# Design review: a minibinder against thioredoxin

The binder covers a largely nonpolar surface of thioredoxin around its redox-active cysteine pair, formed mostly by loops with exposed backbone groups.

Target sequence: MAIVKATDQSFSAETSEGVVLADFWAPWCGPCKMIAPVLEELDQEMGDKLKIVKIDVDENQETAGKYGVMSIPTLLVLKDGEVVETSVGFKPKEALQELVNKHL

Starting binder, 91 residues: QNNSMKKYVLLVYALKDDDGNPFFEFITYGPKPRGGPRIDAEELTEESLREALEEFLELYREDGYKKVSAKFIKKDKFKELTQYQYELTLQ

The predicted pose of the binder on its target:
Amino acid sequence: MAIVKATDQSFSAETSEGVVLADFWAPWCGPCKMIAPVLEELDQEMGDKLKIVKIDVDENQETAGKYGVMSIPTLLVLKDGEVVETSVGFKPKEALQELVNKHL
Amino acid sequence: QNNSMKKYVLLVYALKDDDGNPFFEFITYGPKPRGGPRIDAEELTEESLREALEEFLELYREDGYKKVSAKFIKKDKFKELTQYQYELTLQ
């Protein structure tokens, strides 16, 4: 399973079905980089139950605006294209897994 | 700038570099001030956070914002880092 890199053009399609964890990040963001290994672990542990999508907000400003992202890292849980959770700031694996599990 | 007041989420992280030197990293998606997001500190205390925050806010004033403030929202301490959240107002 590979974590998907999304863009302004692909985000809607990539997040339209199932339970998706969407990571809004940027290369200059230290705490965003600290979340990257957490996402790899979740991807390995959750298998097909969870799709993980990452979007660089510096390259993809339209999507960040559409979803009201006001800081990074911000993670959204989407279910069948609808935002069901918003997580602002750094969170450890257990907290993110808990948010995702609520919507499986 | 214009007279429209805008609000953003400002995240501040109390961190140490690889050599153990403390610093605060300031993160918002909204307008970024010149001088970058990092302010070095001698220690990670409530006083040094307050000093670093004021230094950071002053960068916006130097960029021409007439009204700049940050309202404390919450603090989270994790094994990996300490995170502070503020509501940033820029006008």
């Amino acid at each position: 399973m590979a974590i998907v890199k999304a863009t302004d053009q692909s985000f809607s399609a990539e997040t339209s079905e199932g339970v998706v964890l969407a990571d809004f990040w940027a290369p200059w963001c230290g705490p965003c980089k600290m979340i990257a290994p957490v996402l790899e672990e979740l991807d390995q542990e959750m298998g097909d139950k969870l799709k993980i999508v990452k979007i660089d907000v510096d390259e993809n400003q339209e999507t960040a605006g559409k979803y009201g992202v006001m800081s990074i890292p911000t993670l959204l849980v989407l279910k069948d294209g609808e935002v069901v959770e918003t997580s602002v700031g750094f969170k450890p694996k257990e907290a993110l897994q808990e948010l995702v599990n609520k919507h499986l | 700038q214009n007279n429209s007041m805008k609000k953003y989420v400002l995240l501040v992280y109390a961190l140490k570099d690889d050599d153990g030197n403390p610093f605060f990293e300031f993160i918002t998606y909204g307008p970024k001030p010149r001088g970058g997001p990092r302010i070095d500190a001698e220690e990670l205390t409530e006083e040094s956070l307050r000093e670093a925050l004021e230094e950071f806010l002053e960068l916006y004033r130097e960029d021409g914002y007439k009204k700049v403030s940050a309202k404390f929202i919450k603090k989270d301490k994790f094994k990996e880092l300490t995170q502070y959240q503020y509501e940033l107002t820029l006008q």

All structures and binding outcomes here are computed predictions, not measurements.

The target's W28, P31 and I72 form the middle of the site, under binder I27. On one side, binder V9, L11 and Y29 cover the target loop containing M70 and S71. On the other, binder F78, E80, L81 and Q83 gather around target F90. Each trial alters the working design, meaning the best so far, and is compared with it.

## Trial 1: L11Y+F78I

Binding with L11Y+F78I is predicted to worsen sharply. Binder L11 rests against target S71 and V88, and binder F78 against target F90 and P92. The variant cannot be placed reliably, so crowding by tyrosine and loss of aromatic packing are only possible explanations. The starting binder remains the working design.

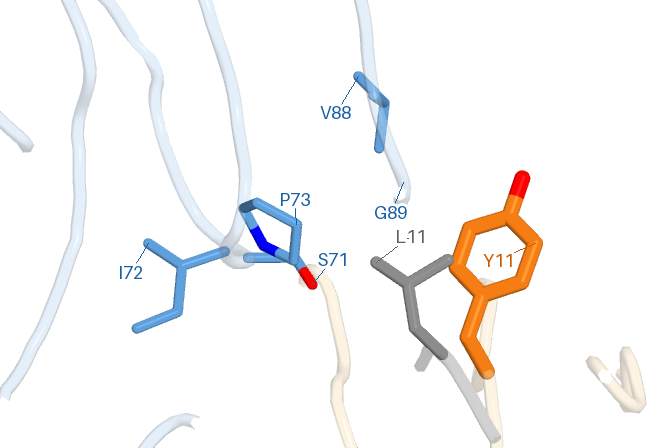
L11Y beside target S71, V88 and G89, with the old side chain gray, the new one orange and target residues blue. Only one of the repeated predictions is pictured each time, with dashes for its possible hydrogen bonds; a bond that most other predictions lack is treated as absent in the text.

## Trial 2: E25D+K32Q+L81V

Within the binder, E25D+K32Q+L81V decreases predicted affinity. The shorter aspartate loses E25's hydrogen bond to the backbone of target G30, and glutamine gives up K32's contact with target W28. V81 still meets target M34 and F90. Backbone hydrogen bonds from binder I27 and Y29 also disappear, suggesting a wider loosening. None of the changes is kept.

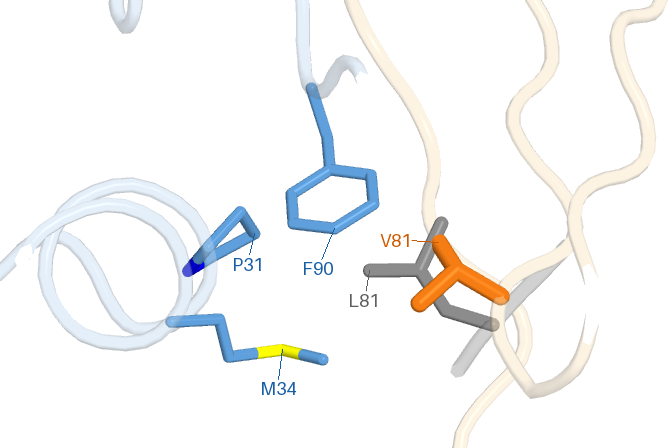
L81V with target P31, M34 and F90.

## Trial 3: E25D+Y29H+L81I

The modelled affinity of E25D+Y29H+L81I comes out behind the working design. Binder H29 retains the backbone bond to target M70, and I81 retains leucine's partners. D25 again fails to bond to target G30, and binder I27 loses its bond to target S71. Aspartate's short reach is a plausible common cause, though it is never tested alone.

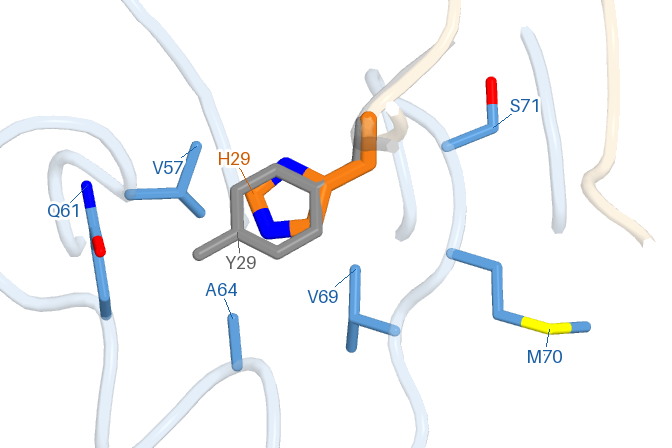
Y29H with target V57, A64, M70 and S71.

## Trial 4: Y8F+L11D

Under Y8F+L11D, interaction with the target is expected to be disfavoured. Both changes lie in the binder's first strand, where position 8 is peripheral. D11 loses leucine's packing against target S71 and V88, and binder V9 leaves target M70 and S71, although new contacts form elsewhere. A carboxylate probably suits this partly nonpolar patch poorly.

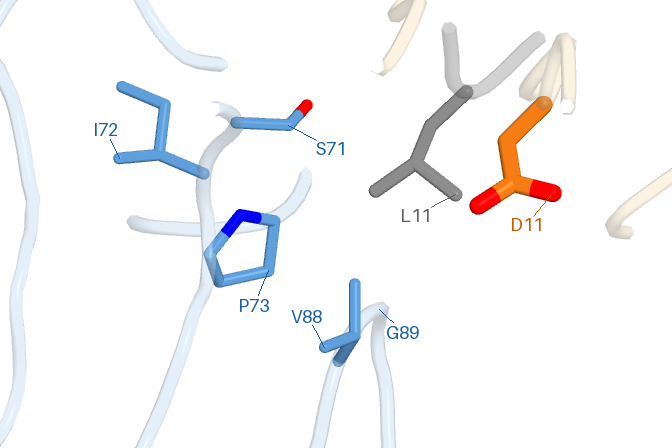
L11D with target S71, V88 and G89.

## Trial 5: E25G+F78V+E80L

Predicted binding worsens with E25G+F78V+E80L. Glycine has no side chain to bond to target G30, V78 leaves target F90 and P92, and L80 finds no lasting replacement for glutamate's contacts with target M34 and F90. The binder adopts a different pose, so these losses cannot be read as separate local effects.

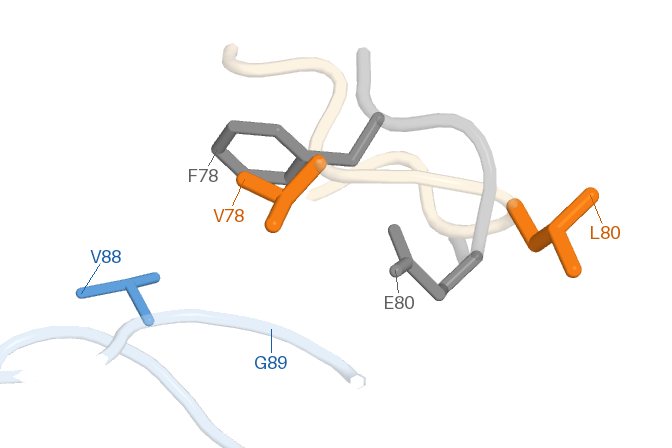
E80L and F78V near target V88 and G89, with the old binder laid onto the new pose.

## Trial 6: V9Q+Y29F

The V9Q+Y29F changes leave the binder's computed affinity about the same. Q9 stays against target M70 and exchanges S71 for V88. In the binder's loop, F29 loses target A64 and the backbone bond to M70, but picks up V69, S71 and I72. New packing may offset the lost bond. With no clear gain, the working design stands.

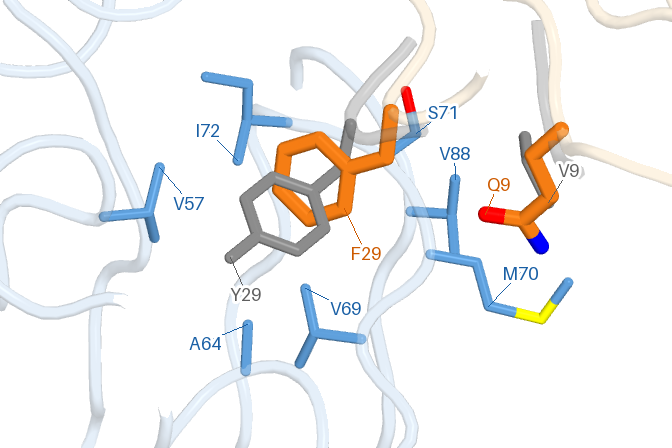
Y29F and V9Q with target V57, V69, M70, I72 and V88.

## Trial 7: K7F+L11W+E80S

Set against the working design, K7F+L11W+E80S falls behind in predicted affinity. F7 makes no stable contact, S80 only grazes target M34 and F90, and W11 lies against target V88 and G89, off S71. Binder Y13 and I27 lose their hydrogen bonds to the target, which suggests that the bulky indole disturbs how the sheet sits.

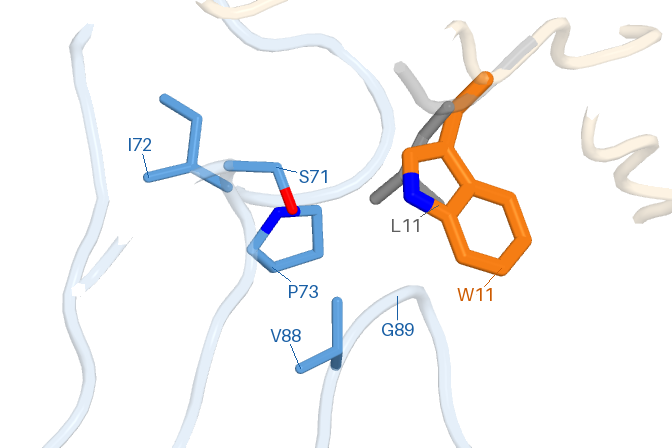
L11W with target S71, V88 and G89.

## Trial 8: I27V+Q83I

The I27V+Q83I variant is predicted to interact less favourably. Valine preserves isoleucine's contacts at the middle of the site. I83 touches target F90 but cannot reproduce glutamine's hydrogen bond to its backbone, and binder F78 and E80 both slip off that residue. The contacts point toward position 83, without excluding a cost from the smaller valine.

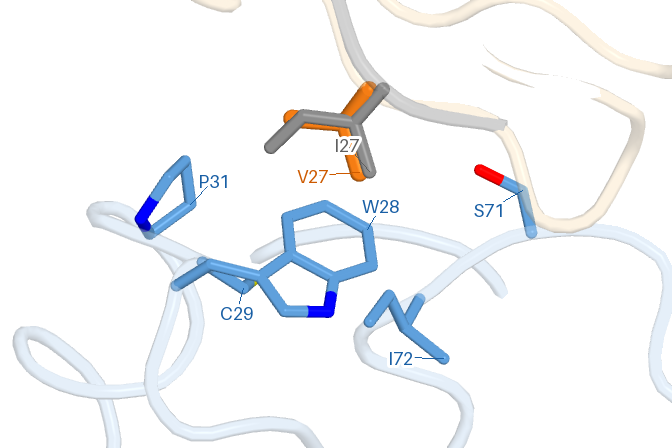
I27V with target W28, P31, S71 and I72.

## Trial 9: Y13F+L15Y

Binding with Y13F+L15Y is predicted to improve greatly. Both changes are in the binder's first strand. Without its hydroxyl, the ring at 13 gives up a hydrogen bond to the backbone of target F90 and lies against target P31 and P73. L15 has no lasting contact, whereas Y15 reaches target P31 and M34. Binder L81 also gains target P31, and binder Q83 adds packing against target F90.

Aromatic faces suit proline and methionine, so broader nonpolar coverage probably explains the gain, though neither change is isolated. Both enter the working design.

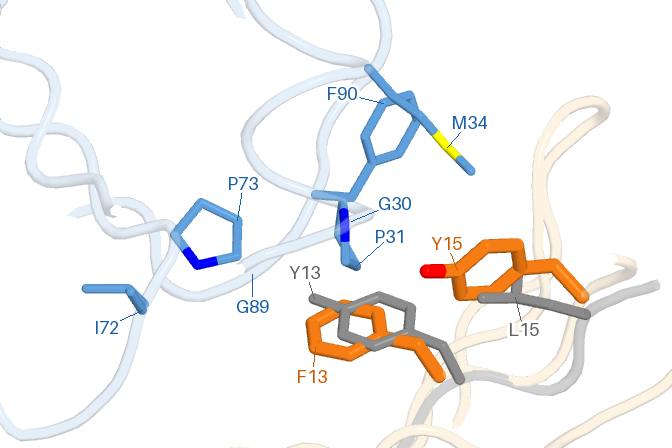
Y13F and L15Y with target P31, M34, P73 and F90.

## Trial 10: F13Y+T28N+Y29M

Within the binder, F13Y+T28N+Y29M increases predicted affinity. Y13 recovers the bond to target F90, while N28 only brushes target W28. Flexible M29 trades target A64 and the backbone bond to M70 for packing against S71 and I72. A closer fit there may outweigh losses elsewhere, including binder Y15's contact with target P31 and binder I27's bond to target S71. All three changes are carried forward.

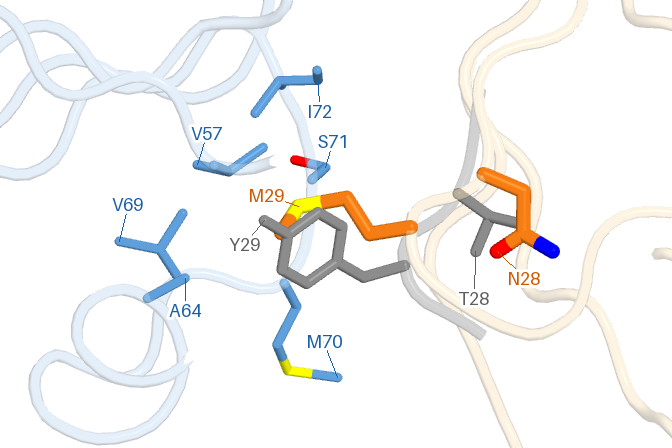
Y29M and T28N with target V57, M70, S71 and I72.

## Trial 11: Y13I+E80Y+Q83F

The computed affinity of Y13I+E80Y+Q83F comes out far behind the new working design. Binder Y13 and Q83 both hydrogen-bond to the backbone of target F90, and binder E80 leans on that residue. Isoleucine and phenylalanine side chains cannot supply such bonds, but the variant has no dependable pose to show what fails.

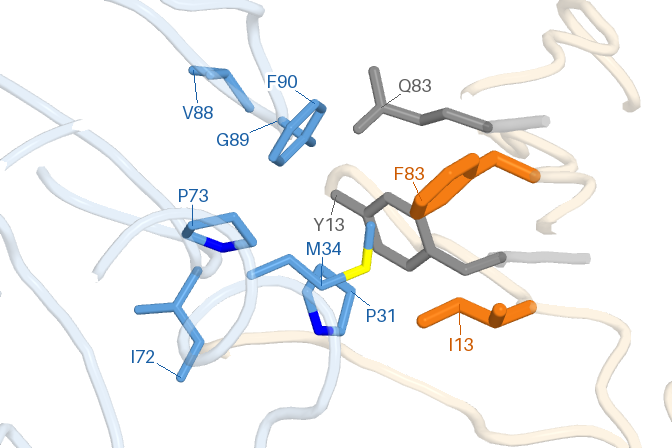
Y13I and Q83F with target P31, G89 and F90.

## Trial 12: I27E+M29Y+Y60L

Under I27E+M29Y+Y60L, interaction is expected to be strongly disfavoured. Binder I27 sits among target W28, C29, P31 and I72, of which glutamate keeps only W28. Y29 holds none of methionine's contacts, and binder V9 and L11 leave target S71. Position 60, in the binder's helix, has no stable contact either way. Since earlier designs accommodate Y29, a charge in the nonpolar middle is the likeliest cause.

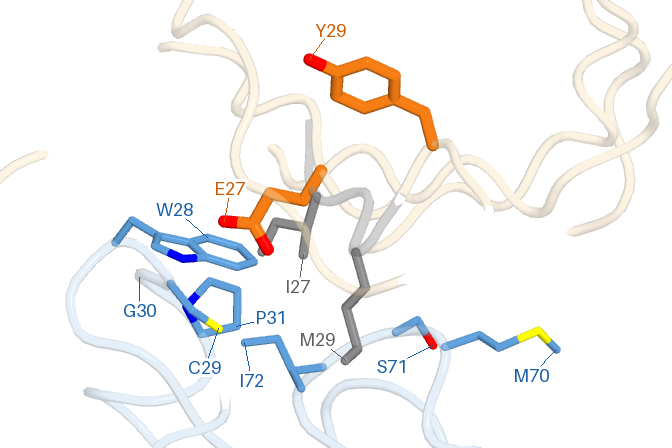
I27E and M29Y with target W28, P31, M70 and I72.

## Trial 13: L11Y+E25Y+L81I

Modelled binding becomes much worse with L11Y+E25Y+L81I. Large rings replace the leucine against target S71 and the glutamate bonded to target G30, while the change at 81, over target P31, M34 and F90, is conservative. As in the other trial containing L11Y, no reliable pose emerges, so crowding remains a conjecture.

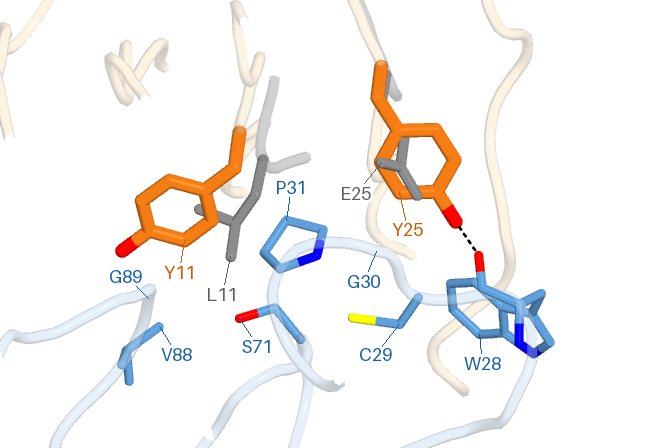
E25Y and L11Y with target G30, P31, S71 and V88.

## Trial 14: M29V+K32W+F78I

The M29V+K32W+F78I changes lower the binder's predicted affinity. V29 regains the backbone bond to target M70 but no longer reaches V57. W32 loses lysine's contact with target W28, so adding a ring produces no stacking here. I78 keeps target F90 and P92, although binder E80 leaves F90. Several small packing losses may add up.

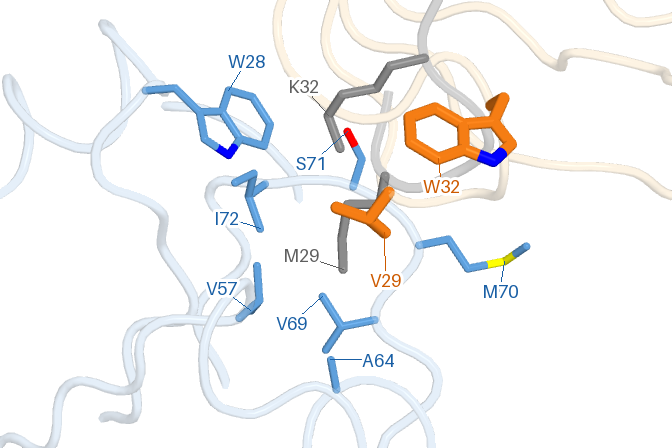
M29V and K32W with target W28, V57, M70 and I72.

## Trial 15: Y13F+M29L

Set against the working design, Y13F+M29L comes out ahead in predicted affinity. F13 again exchanges target F90 for P73. L29 swaps target V57 for V69, keeps M70, S71 and I72, and restores the backbone bond to M70. Binder I27 recovers its bond to target S71, and target P31 loses binder I27 but regains binder Y15. The gain comes despite binder K74 approaching the like-charged target K91.

Leucine may combine good packing with backbone pairing. Position 13 has now changed in both directions in improved variants, never alone, so the preference between its two rings is unresolved. Both changes are kept.

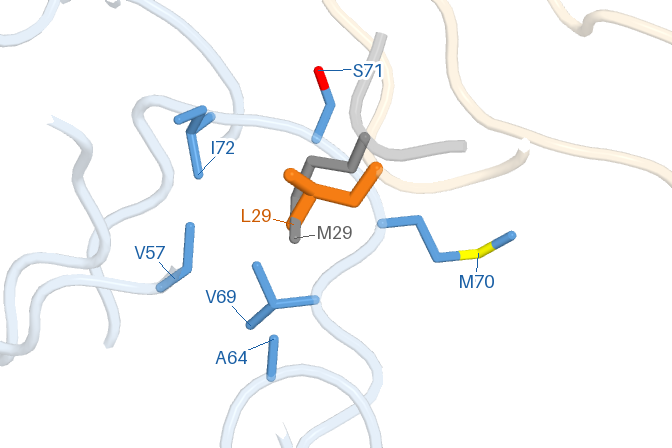
M29L with target V57, V69, M70, S71 and I72.

## Trial 16: L11F+E25R+L81I

With L11F+E25R+L81I, the modelled interaction is strongly disfavoured. F11 keeps leucine's partners and adds target G89, and I81 preserves the contacts at its position. R25, however, loses the bond to target G30 and finds no stable partner, while binder I27 loses its bond to target S71. Charge reversal at 25, bulk at 11 or both could be responsible.

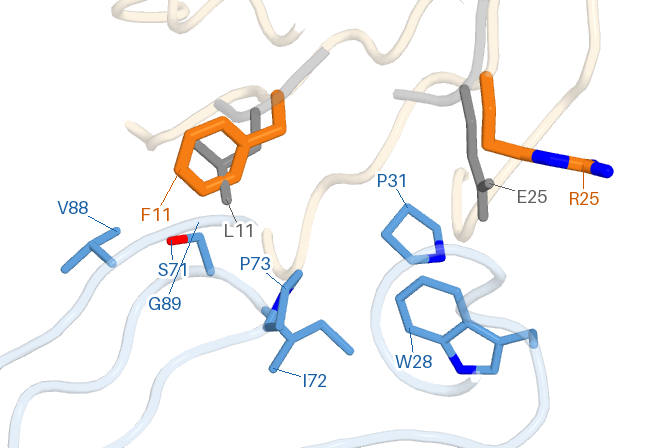
L11F and E25R with target W28, P31, S71, V88 and G89.

## Trial 17: F13I+Y15F+E25S

Binding with F13I+Y15F+E25S is predicted to worsen greatly. The changes remove the ring against target P31 and P73, take the hydroxyl from the ring against target P31 and M34, and shorten the side chain bonded to target G30. The variant's placement is too uncertain for contacts to tell these effects apart.

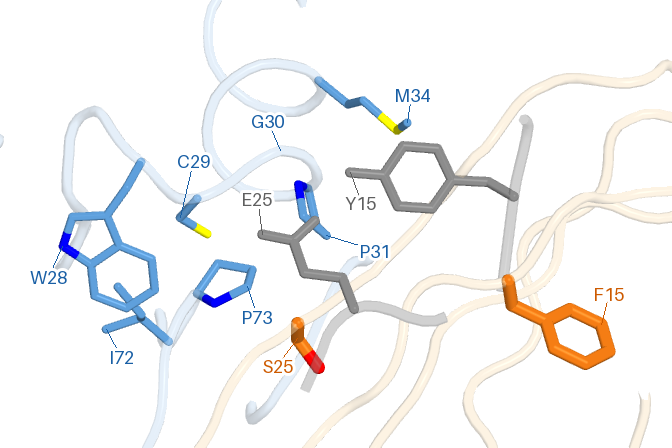
E25S and Y15F near target G30, P31 and M34, with the variant laid onto the earlier design's pose.

## Trial 18: F13I+E80A

Within the binder, F13I+E80A decreases computed affinity. I13 touches target P31 but misses P73, and binder Y15 and L81 both lose target P31. A80 gives up glutamate's contact with target F90. A ring at 13 may help seat its neighbours, although the alanine could share the blame. Neither change is kept.

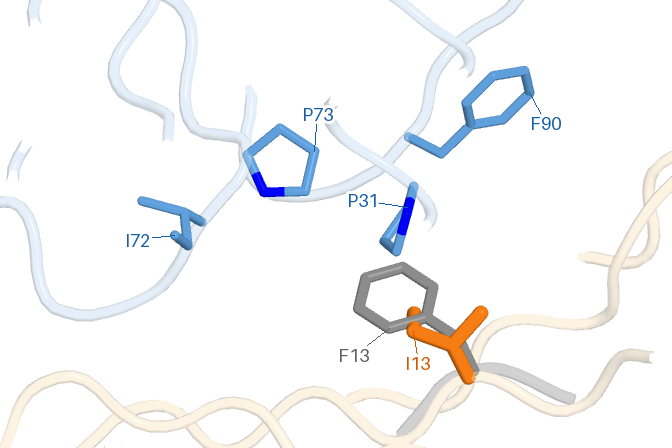
F13I with target P31, I72, P73 and F90.

## The resulting design

The best design overall comes from trial 15. It differs from the start by Y13F+L15Y+T28N+Y29L and is predicted to bind far better, with a confidently modelled interface.

Final binder sequence: QNNSMKKYVLLVFAYKDDDGNPFFEFINLGPKPRGGPRIDAEELTEESLREALEEFLELYREDGYKKVSAKFIKKDKFKELTQYQYELTLQ

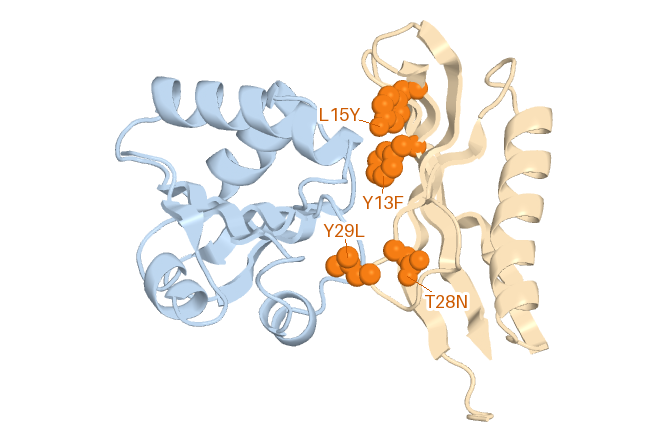
The final complex, with the target pale blue, the binder pale orange and side chains that differ from the start as orange spheres.

## What thioredoxin wants from a binder

The predictions favour broad nonpolar coverage with hydrogen bonds to the target's exposed backbone. Because every trial combines changes, preferences at single positions are inferences.

Around target P31, M34 and P73, they favour phenylalanine or tyrosine at binder position 13, together with tyrosine at 15. Binder position 27 suits a branched nonpolar residue such as isoleucine against target W28 and I72. Along the target's M70 loop, binder position 29 accepts several sizeable hydrophobic side chains, with leucine in the best combination. Binder E25 and Q83 supply the reach and polarity to bond to the backbone of target G30 and F90. Binder K32 covers target W28, and binder F78, E80 and L81 surround target F90.

The predictions argue against a charge at binder position 27, an aromatic or acidic replacement for L11, isoleucine at 13 and nonpolar replacements for Q83. Every variant that replaces E25, even with aspartate, is also predicted to bind more weakly.